Client: The target is small ribosomal subunit protein bS6 from a Bacteroidota bacterium: MPRLDPVNQYEVTQIWPPDLSPEEYKTYLEEFNTFLTQNGAEIVNQEVWGLRRLAYPIAKRESGYYVYTEFRSPASFLGQLRRYLQLRSYVLRELIVKLDKHAVEFNRRRQEKLRNQTPSQV

The starting binder is a nanobody, numbered sequentially along its chain: EVQLVESGGGLVQAGDSLRLSCTASGRLGDNYLVAWFRQAPGKEREFVSVIIPKLAFIDYADSVRGRFSISADSAKNTVYLQMNSLKPEDTAVYYCAVDARGSFRGRRVEESYDHWGQGTQVTVSS

Co-folded model of the target and the binder:
């Protein structure tokens, strides 16, 4: 039952070639974002890091163009996402990770709450 | 499970170089981050550098950018931190840490790291 799948938060980091045109970068990003939203994913945050030196060459390139996206979706969407990325020759690398941000974010909010409560410091 | 051992610390003079090593016992899988953090006396632990091998990604704290370089040798299960042009302000215990989940978002956040080494002391005299 797809409607019963829990919605999780994920991040996906992509590396694209460093020598695309500005128009190509824009078009590919728009296509990717449209793919996500048309398939029931919600974009939570996106950061275009741009050109960065690679730790080691990929496809004989010394640099890559990094795109980072946080999204919410059911786990069942991930197969479609991997397929989408694998079919695009300009995606040199991708890494999809399920975020455990609740633990990090919960601890941060708990620490802030405790700092702001003067009489109650458990 | 995974244990990390740092080595290569020592006492040097300003302007000198040192290379730290972090060797993992056991397998880290395919999606991991290795970072260096440091803690000077009386200060909080701070991010120094990170490598994400799967993404060929490297980053540095601003205070060390241009002077330090991080690298990995997967055959030896080891990550290195080459520290050049050392300053007295670099004096600290240096820790290597691993996030086996590979979270890019958490790459600079010490709470995201599951496994830590014992630390190695670096002392830079003027």

What is the site like?

Consultant: It is mostly a face of strands with neighboring loops. The binder's CDR2 lies against target Thr13, Ile15, Arg52, Tyr66, Leu95 and the loop from Leu54 to Ile58. CDR3 meets target Glu11, Trp49, Tyr68 and Glu70, while CDR1 touches target Leu95. All structures and outcomes here are computed predictions, with no binding measured.

Client: What does Lys54→Ser/Arg105→Ser do to the binder?

Consultant: It ranks about level with the start. In CDR2, Ser54 only grazes target Leu95, where lysine packed. In CDR3, Ser105 gives up the salt bridge to target Glu70, but hydrogen-bonds to target Glu11 and Asn107 and rests against Tyr68. The pose shifts, and gains and losses may cancel.

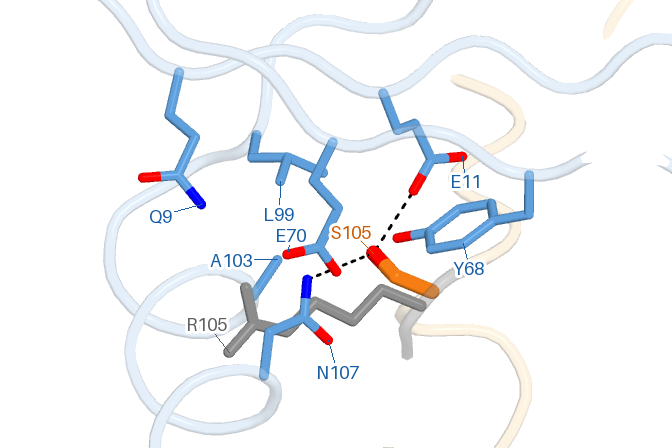
Binder Arg105→Ser near target Glu11, Tyr68, Glu70 and Asn107, with the old side chain gray, the new one orange and target residues blue. In every panel, a dashed line is a polar contact in that particular model; the text counts only contacts that most of the models share.

Client: And Phe57→Ser/Gly102→Asn?

Consultant: That variant ranks far worse. Phe57 lies against target Arg52 and Tyr66, and serine is too small to replace that surface. Asn102 in CDR3 reaches target Leu95, but the binder shifts and loses backbone hydrogen bonds to target Arg52 and Glu11. The missing ring is a plausible cause.

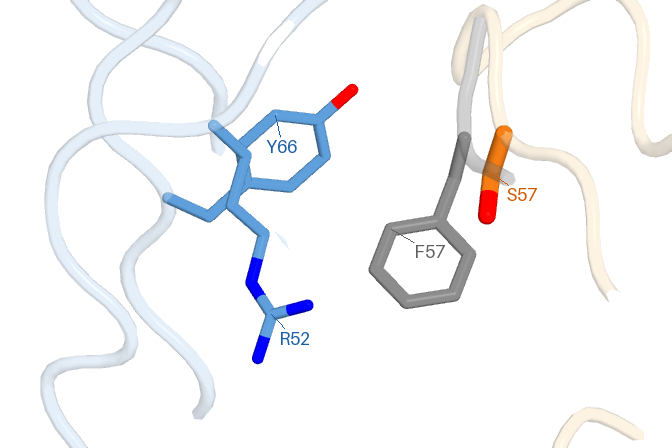
Binder Phe57→Ser with target Arg52 and Tyr66.

Client: How about Asn31→Thr/Ala56→Leu?

Consultant: The predicted effect is negative. Thr31 in CDR1 keeps asparagine's contact with target Leu95. Leu56 retains the backbone pairing with target Ala55, but loses alanine's packing against target Leu54 and its hydrogen bond to Tyr66. The pose moves, suggesting little room for leucine.

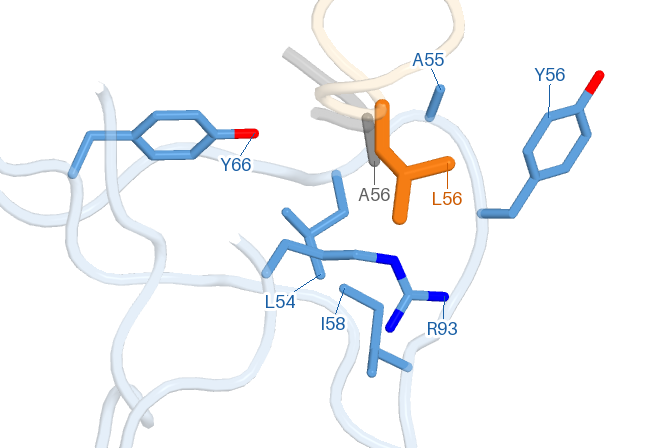
Binder Ala56→Leu among target Leu54, Ala55, Tyr56, Ile58 and Tyr66.

Client: What happens with Ser103→Arg/Phe104→Leu in CDR3?

Consultant: The ranking is essentially unchanged. Arg103, like serine, only brushes the target. Leu104 keeps the backbone hydrogen bond to target Glu11 and the contact with Trp49, exchanging Tyr68 for Thr13 as the pose shifts. An aromatic ring appears dispensable here.

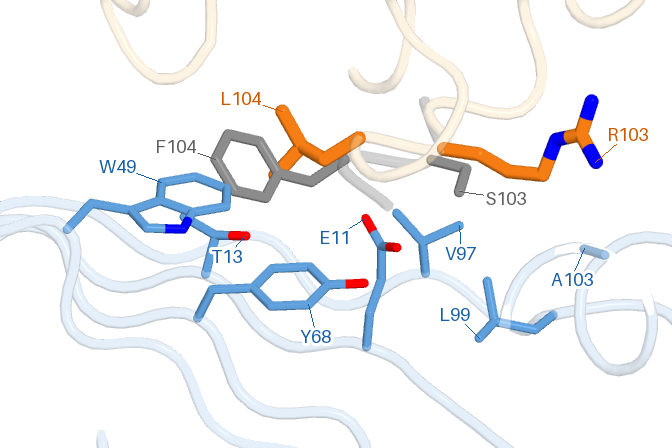
Binder Ser103→Arg/Phe104→Leu with target Glu11, Thr13, Trp49 and Tyr68.

Client: And Arg105→Glu/Arg107→Phe?

Consultant: It comes out even. Glu105 sits near the like charges of target Glu47 and Glu70, yet finds a salt bridge with target Arg110 in a shifted pose. Binder Phe107 leans on target Trp49 as arginine did. The original bridge to Glu70 seems replaceable.

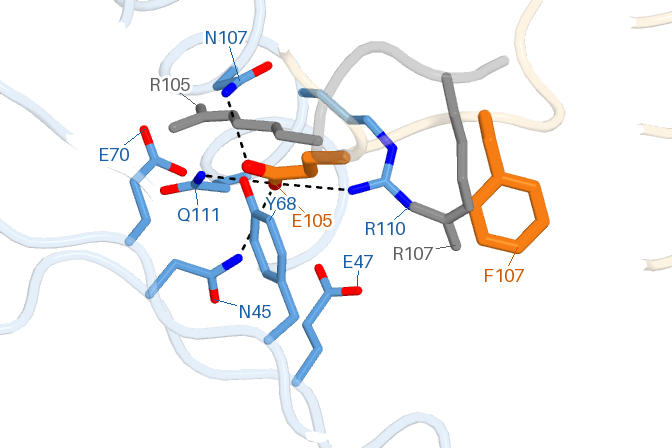
Binder Arg105→Glu/Arg107→Phe with target Glu47, Tyr68, Glu70 and Arg110.

Client: What about Phe57→Trp/Phe104→Ser?

Consultant: This one falls behind in the prediction. Trp57 keeps phenylalanine's partners and adds target Trp49. Ser104 gains a hydrogen bond to target Glu11 but abandons the packing against Trp49 and Tyr68, and the pose shifts. Lost hydrophobic cover could explain it, as could the bulkier ring at 57.

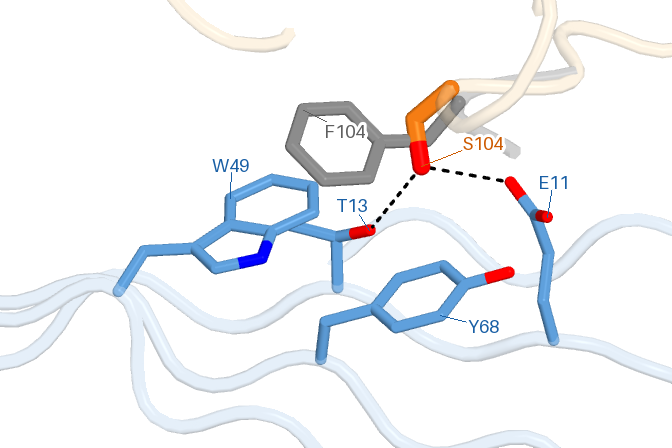
Binder Phe104→Ser with target Glu11, Thr13, Trp49 and Tyr68.

Client: How does Ala56→Pro/Ser112→Val fare?

Consultant: It ranks far worse, and the prediction cannot place the binder reliably. Ser112 in CDR3 hardly touches the target to begin with, whereas Ala56 pairs its backbone with target Ala55. Proline lacks an amide hydrogen and restricts the backbone, so it is the likelier cause, though there are no new contacts to check.

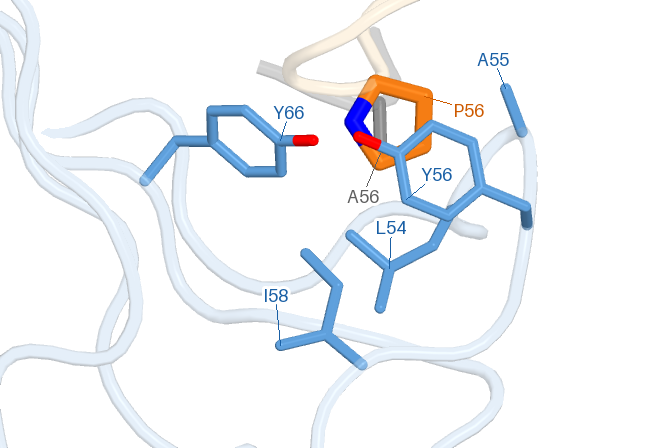
Binder Ala56→Pro, laid onto the earlier design's pose, with target Leu54, Ala55, Tyr56, Ile58 and Tyr66.

Client: And Asn31→Ser/Phe57→Asp?

Consultant: The pair is computed to be strongly unfavorable. Ser31 lets go of target Leu95. Asp57 forms a salt bridge with target Arg52, but the ring's packing against Arg52 and Tyr66 disappears and the binder shifts. Complementary charge apparently cannot make up for those losses.

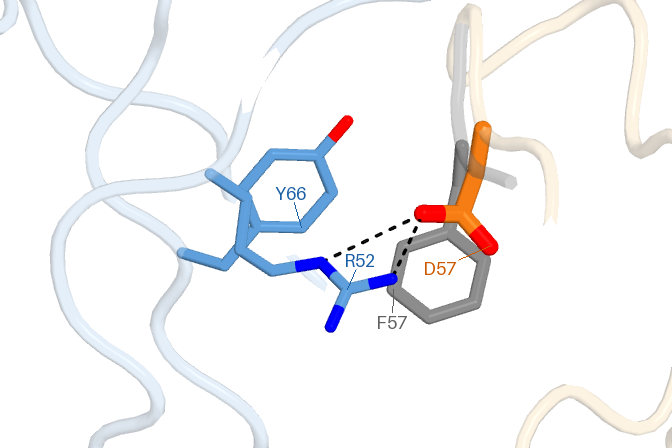
Binder Phe57→Asp with target Arg52 and Tyr66.

Client: What does Arg105→Ser/Val109→Asn give?

Consultant: It ranks better and becomes the running best. Ser105 again trades the bridge to target Glu70 for hydrogen bonds to Glu11 and Asn107 and contact with Tyr68. Asn109 in CDR3 settles against target Phe106, where valine had no stable contact. Since Ser105 gave no net gain alongside Ser54, either Asn109 helps or keeping Lys54 matters, or both.

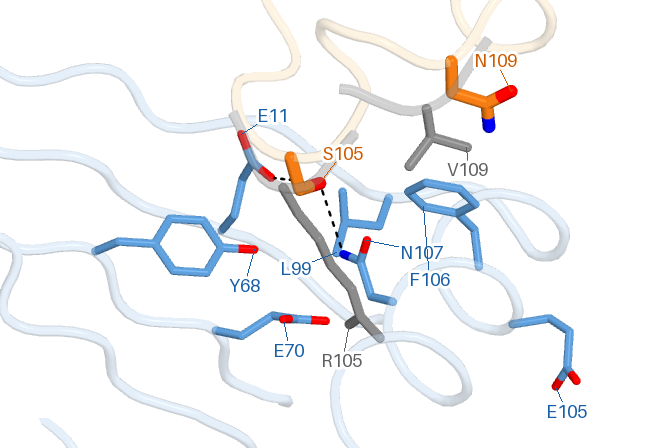
Binder Arg105→Ser/Val109→Asn with target Glu11, Tyr68, Glu70, Phe106 and Asn107.

Client: Building on that, what about Ser103→Arg/Asn109→Tyr?

Consultant: It ties with the running best, so neither mutation is kept. Arg103 packs against target Val97 and Leu99, which serine only skims. Tyr109 keeps target Phe106 and adds packing and a hydrogen bond with Arg110. The extra contacts bring no predicted benefit.

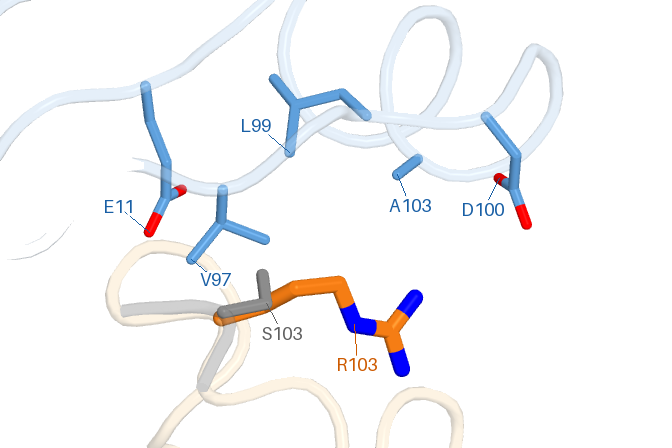
Binder Ser103→Arg with target Glu11, Val97 and Leu99.

Client: And Leu55→Asn/Arg101→Ser?

Consultant: The predicted effect is strongly negative. Leu55 in CDR2 covers target Thr13, Ile15 and Leu95. Asparagine is similar in size but polar, and keeps only the backbone hydrogen bond to target Tyr66. Binder position 101 grazes target Val97 either way, so the lost hydrophobic packing probably dominates.

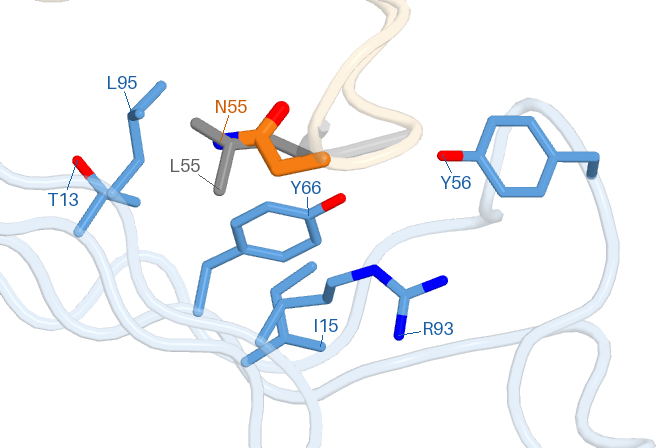
Binder Leu55→Asn with target Thr13, Ile15, Tyr66 and Leu95.

Client: How about Ala56→Ile/Phe104→Trp?

Consultant: That variant ranks worse. Both side chains touch more: Ile56 extends to target Arg93, and Trp104 adds target Thr13 and Tyr66. However, binder Pro53 and Lys54 lose their backbone hydrogen bonds to target Tyr56 and Arg93, respectively. The added bulk may nudge CDR2 out of position.

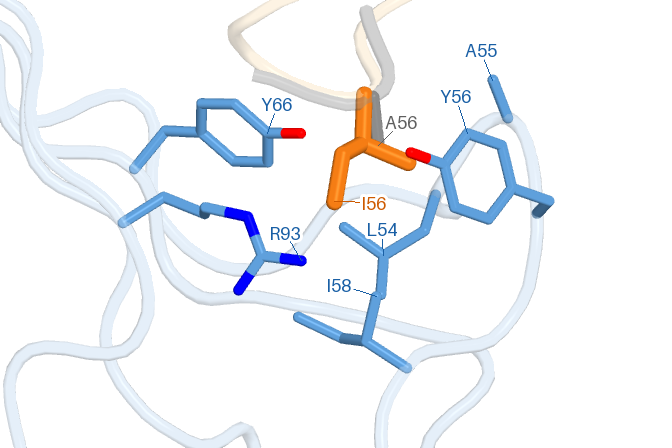
Binder Ala56→Ile with target Leu54, Ala55, Tyr56, Ile58, Tyr66 and Arg93.

Client: And Phe104→Met/Ser105→Val?

Consultant: The prediction shows no real change. Met104 preserves the packing against target Trp49 and Tyr68. Val105 loses serine's hydrogen bonds but contacts target Tyr68 and Arg110, while binder Ser103 picks up a hydrogen bond to target Glu11, perhaps compensating.

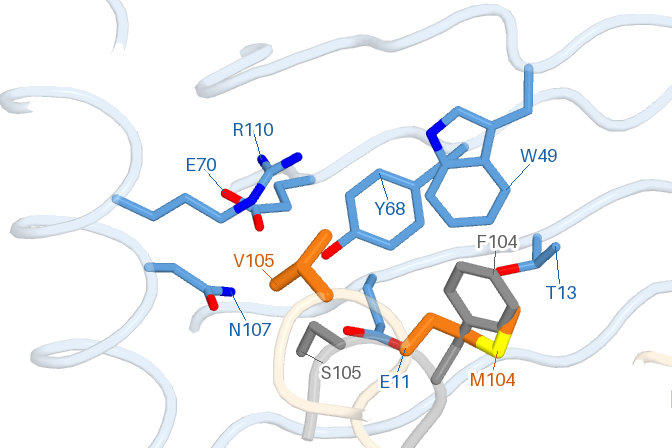
Binder Phe104→Met/Ser105→Val with target Glu11, Trp49, Tyr68, Asn107 and Arg110.

Client: What happens with Phe57→Val/Arg101→His?

Consultant: It comes out far behind. Val57 still touches target Tyr66 but no longer reaches Trp49 or Arg52. Nearby, binder Leu55 loses target Ile15, and binder Ile58 loses its hydrogen bond to target Arg52. His101 skims target Val97 as arginine did. Hydrophobicity alone seems insufficient at 57.

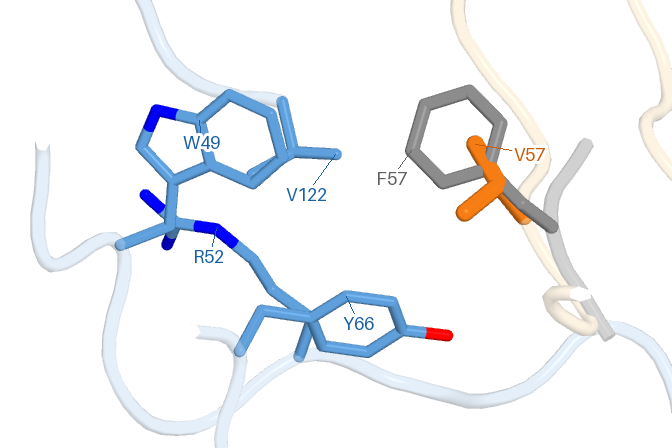
Binder Phe57→Val with target Trp49, Arg52 and Tyr66.

Client: And Phe57→Tyr/Ile58→Thr?

Consultant: This ranks alongside the running best, which stays. Tyr57 keeps a ring against target Arg52, though it loses Trp49 and Tyr66. Thr58 retains the backbone hydrogen bond to that arginine while giving up isoleucine's packing against target Ala55. A phenylalanine-sized ring may be what preserves the fit.

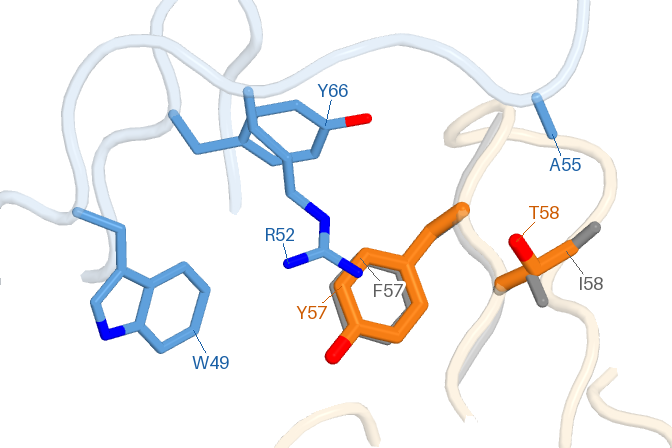
Binder Phe57→Tyr/Ile58→Thr with target Trp49, Arg52, Ala55 and Tyr66.

Client: What about Pro53→Arg/Ile58→Thr?

Consultant: The predicted effect is positive, and both mutations enter the running best. Arg53 in CDR2 makes the same backbone hydrogen bond to target Tyr56 as proline. Thr58 now only brushes target Arg52 and Ala55, making less contact than isoleucine. The contacts do not explain this gain.

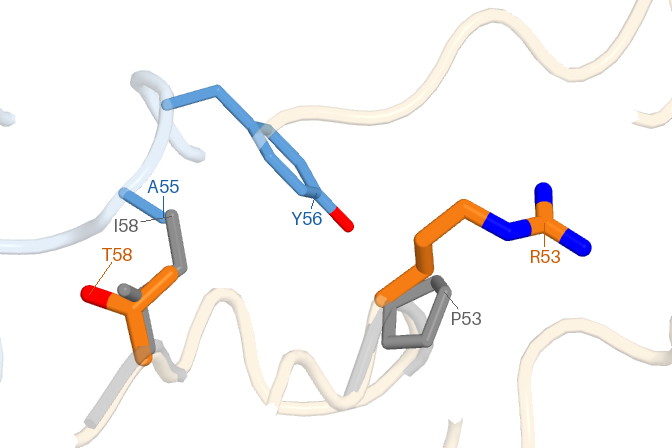
Binder Pro53→Arg/Ile58→Thr with target Ala55 and Tyr56.

Client: How does Leu33→Ala/Phe104→Ile do?

Consultant: It comes out ahead and is carried forward. Ile104 keeps phenylalanine's contacts with target Glu11, Trp49 and Tyr68 and adds Thr13, while binder Ser103 gains a hydrogen bond to target Glu11. The branched side chain may fit more snugly. Position 33 in CDR1 has no lasting target contact before or after, but could contribute indirectly.

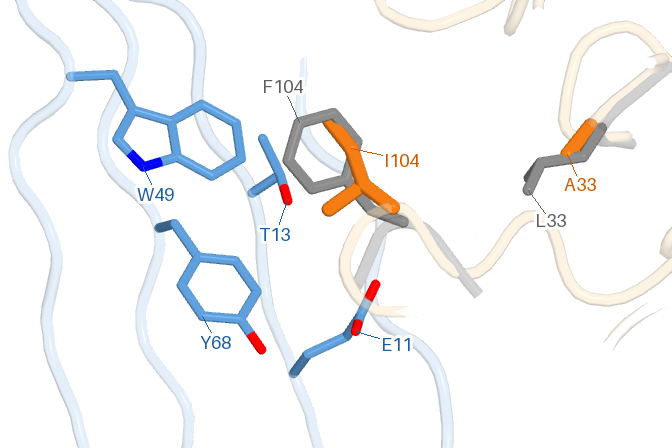
Binder Leu33→Ala/Phe104→Ile with target Glu11, Thr13, Trp49 and Tyr68.

Client: And Arg53→Tyr/Gly102→Tyr?

Consultant: The combination is computed to be unfavorable. Tyr53 adds packing against target Tyr56, and Tyr102 covers target Leu95 and Val97, which glycine scarcely touches. Meanwhile, binder Asn31 loses target Leu95 and binder Ala56 loses target Ile58. The new rings may displace existing contacts.

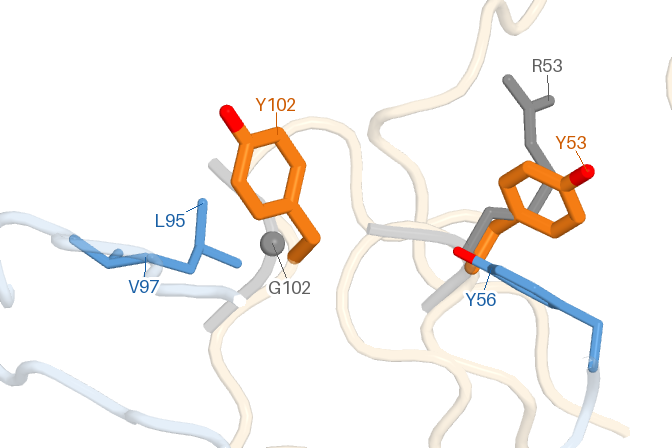
Binder Arg53→Tyr/Gly102→Tyr with target Tyr56, Leu95 and Val97.

Client: Which design is best overall?

Consultant: The one carrying Leu33→Ala/Pro53→Arg/Ile58→Thr/Phe104→Ile/Arg105→Ser/Val109→Asn. It ranks far better than the start, and its interface is predicted with confidence.

Its sequence is: EVQLVESGGGLVQAGDSLRLSCTASGRLGDNYAVAWFRQAPGKEREFVSVIIRKLAFTDYADSVRGRFSISADSAKNTVYLQMNSLKPEDTAVYYCAVDARGSISGRRNEESYDHWGQGTQVTVSS

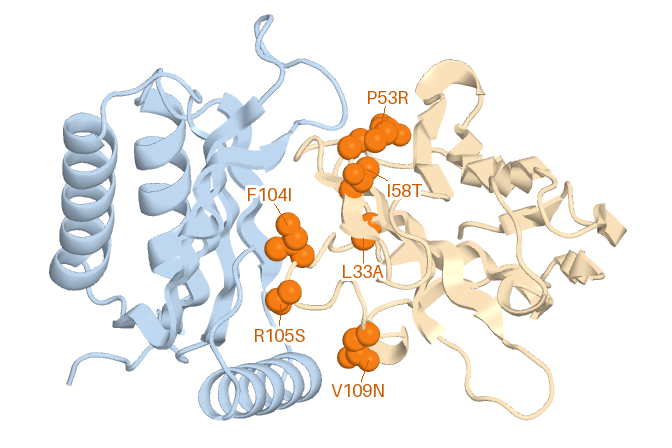
The whole final complex, with the target pale blue, the binder pale orange and the side chains that differ from the start as orange spheres.

Client: So what does this target want from a binder?

Consultant: Mutations came in pairs, so individual roles are inferred. The predictions favor a closely fitted CDR2, with hydrophobic Leu55 over target Thr13, Ile15 and Leu95, small Ala56 pairing its backbone with target Ala55, and phenylalanine or tyrosine at 57 against target Arg52. In the best design, binder Arg53, Lys54 and Thr58 add backbone hydrogen bonds to target Tyr56, Arg93 and Arg52, respectively.

In CDR3, they favor a medium-sized hydrophobic side chain at 104 against target Trp49 and Tyr68, with isoleucine in the best design. Binder Ser103 and Ser105 supply hydrogen bonds to target Glu11 and Asn109 touches target Phe106, although these positions tolerate other residues.

The predictions argue against a polar residue at binder position 55, proline or bulk at 56, and losing the ring at 57. Serine or tryptophan at 104 and replacements for Gly102 also appear only in variants that fall behind. Extra contacts are a poor trade when they disturb the existing CDR2 fit.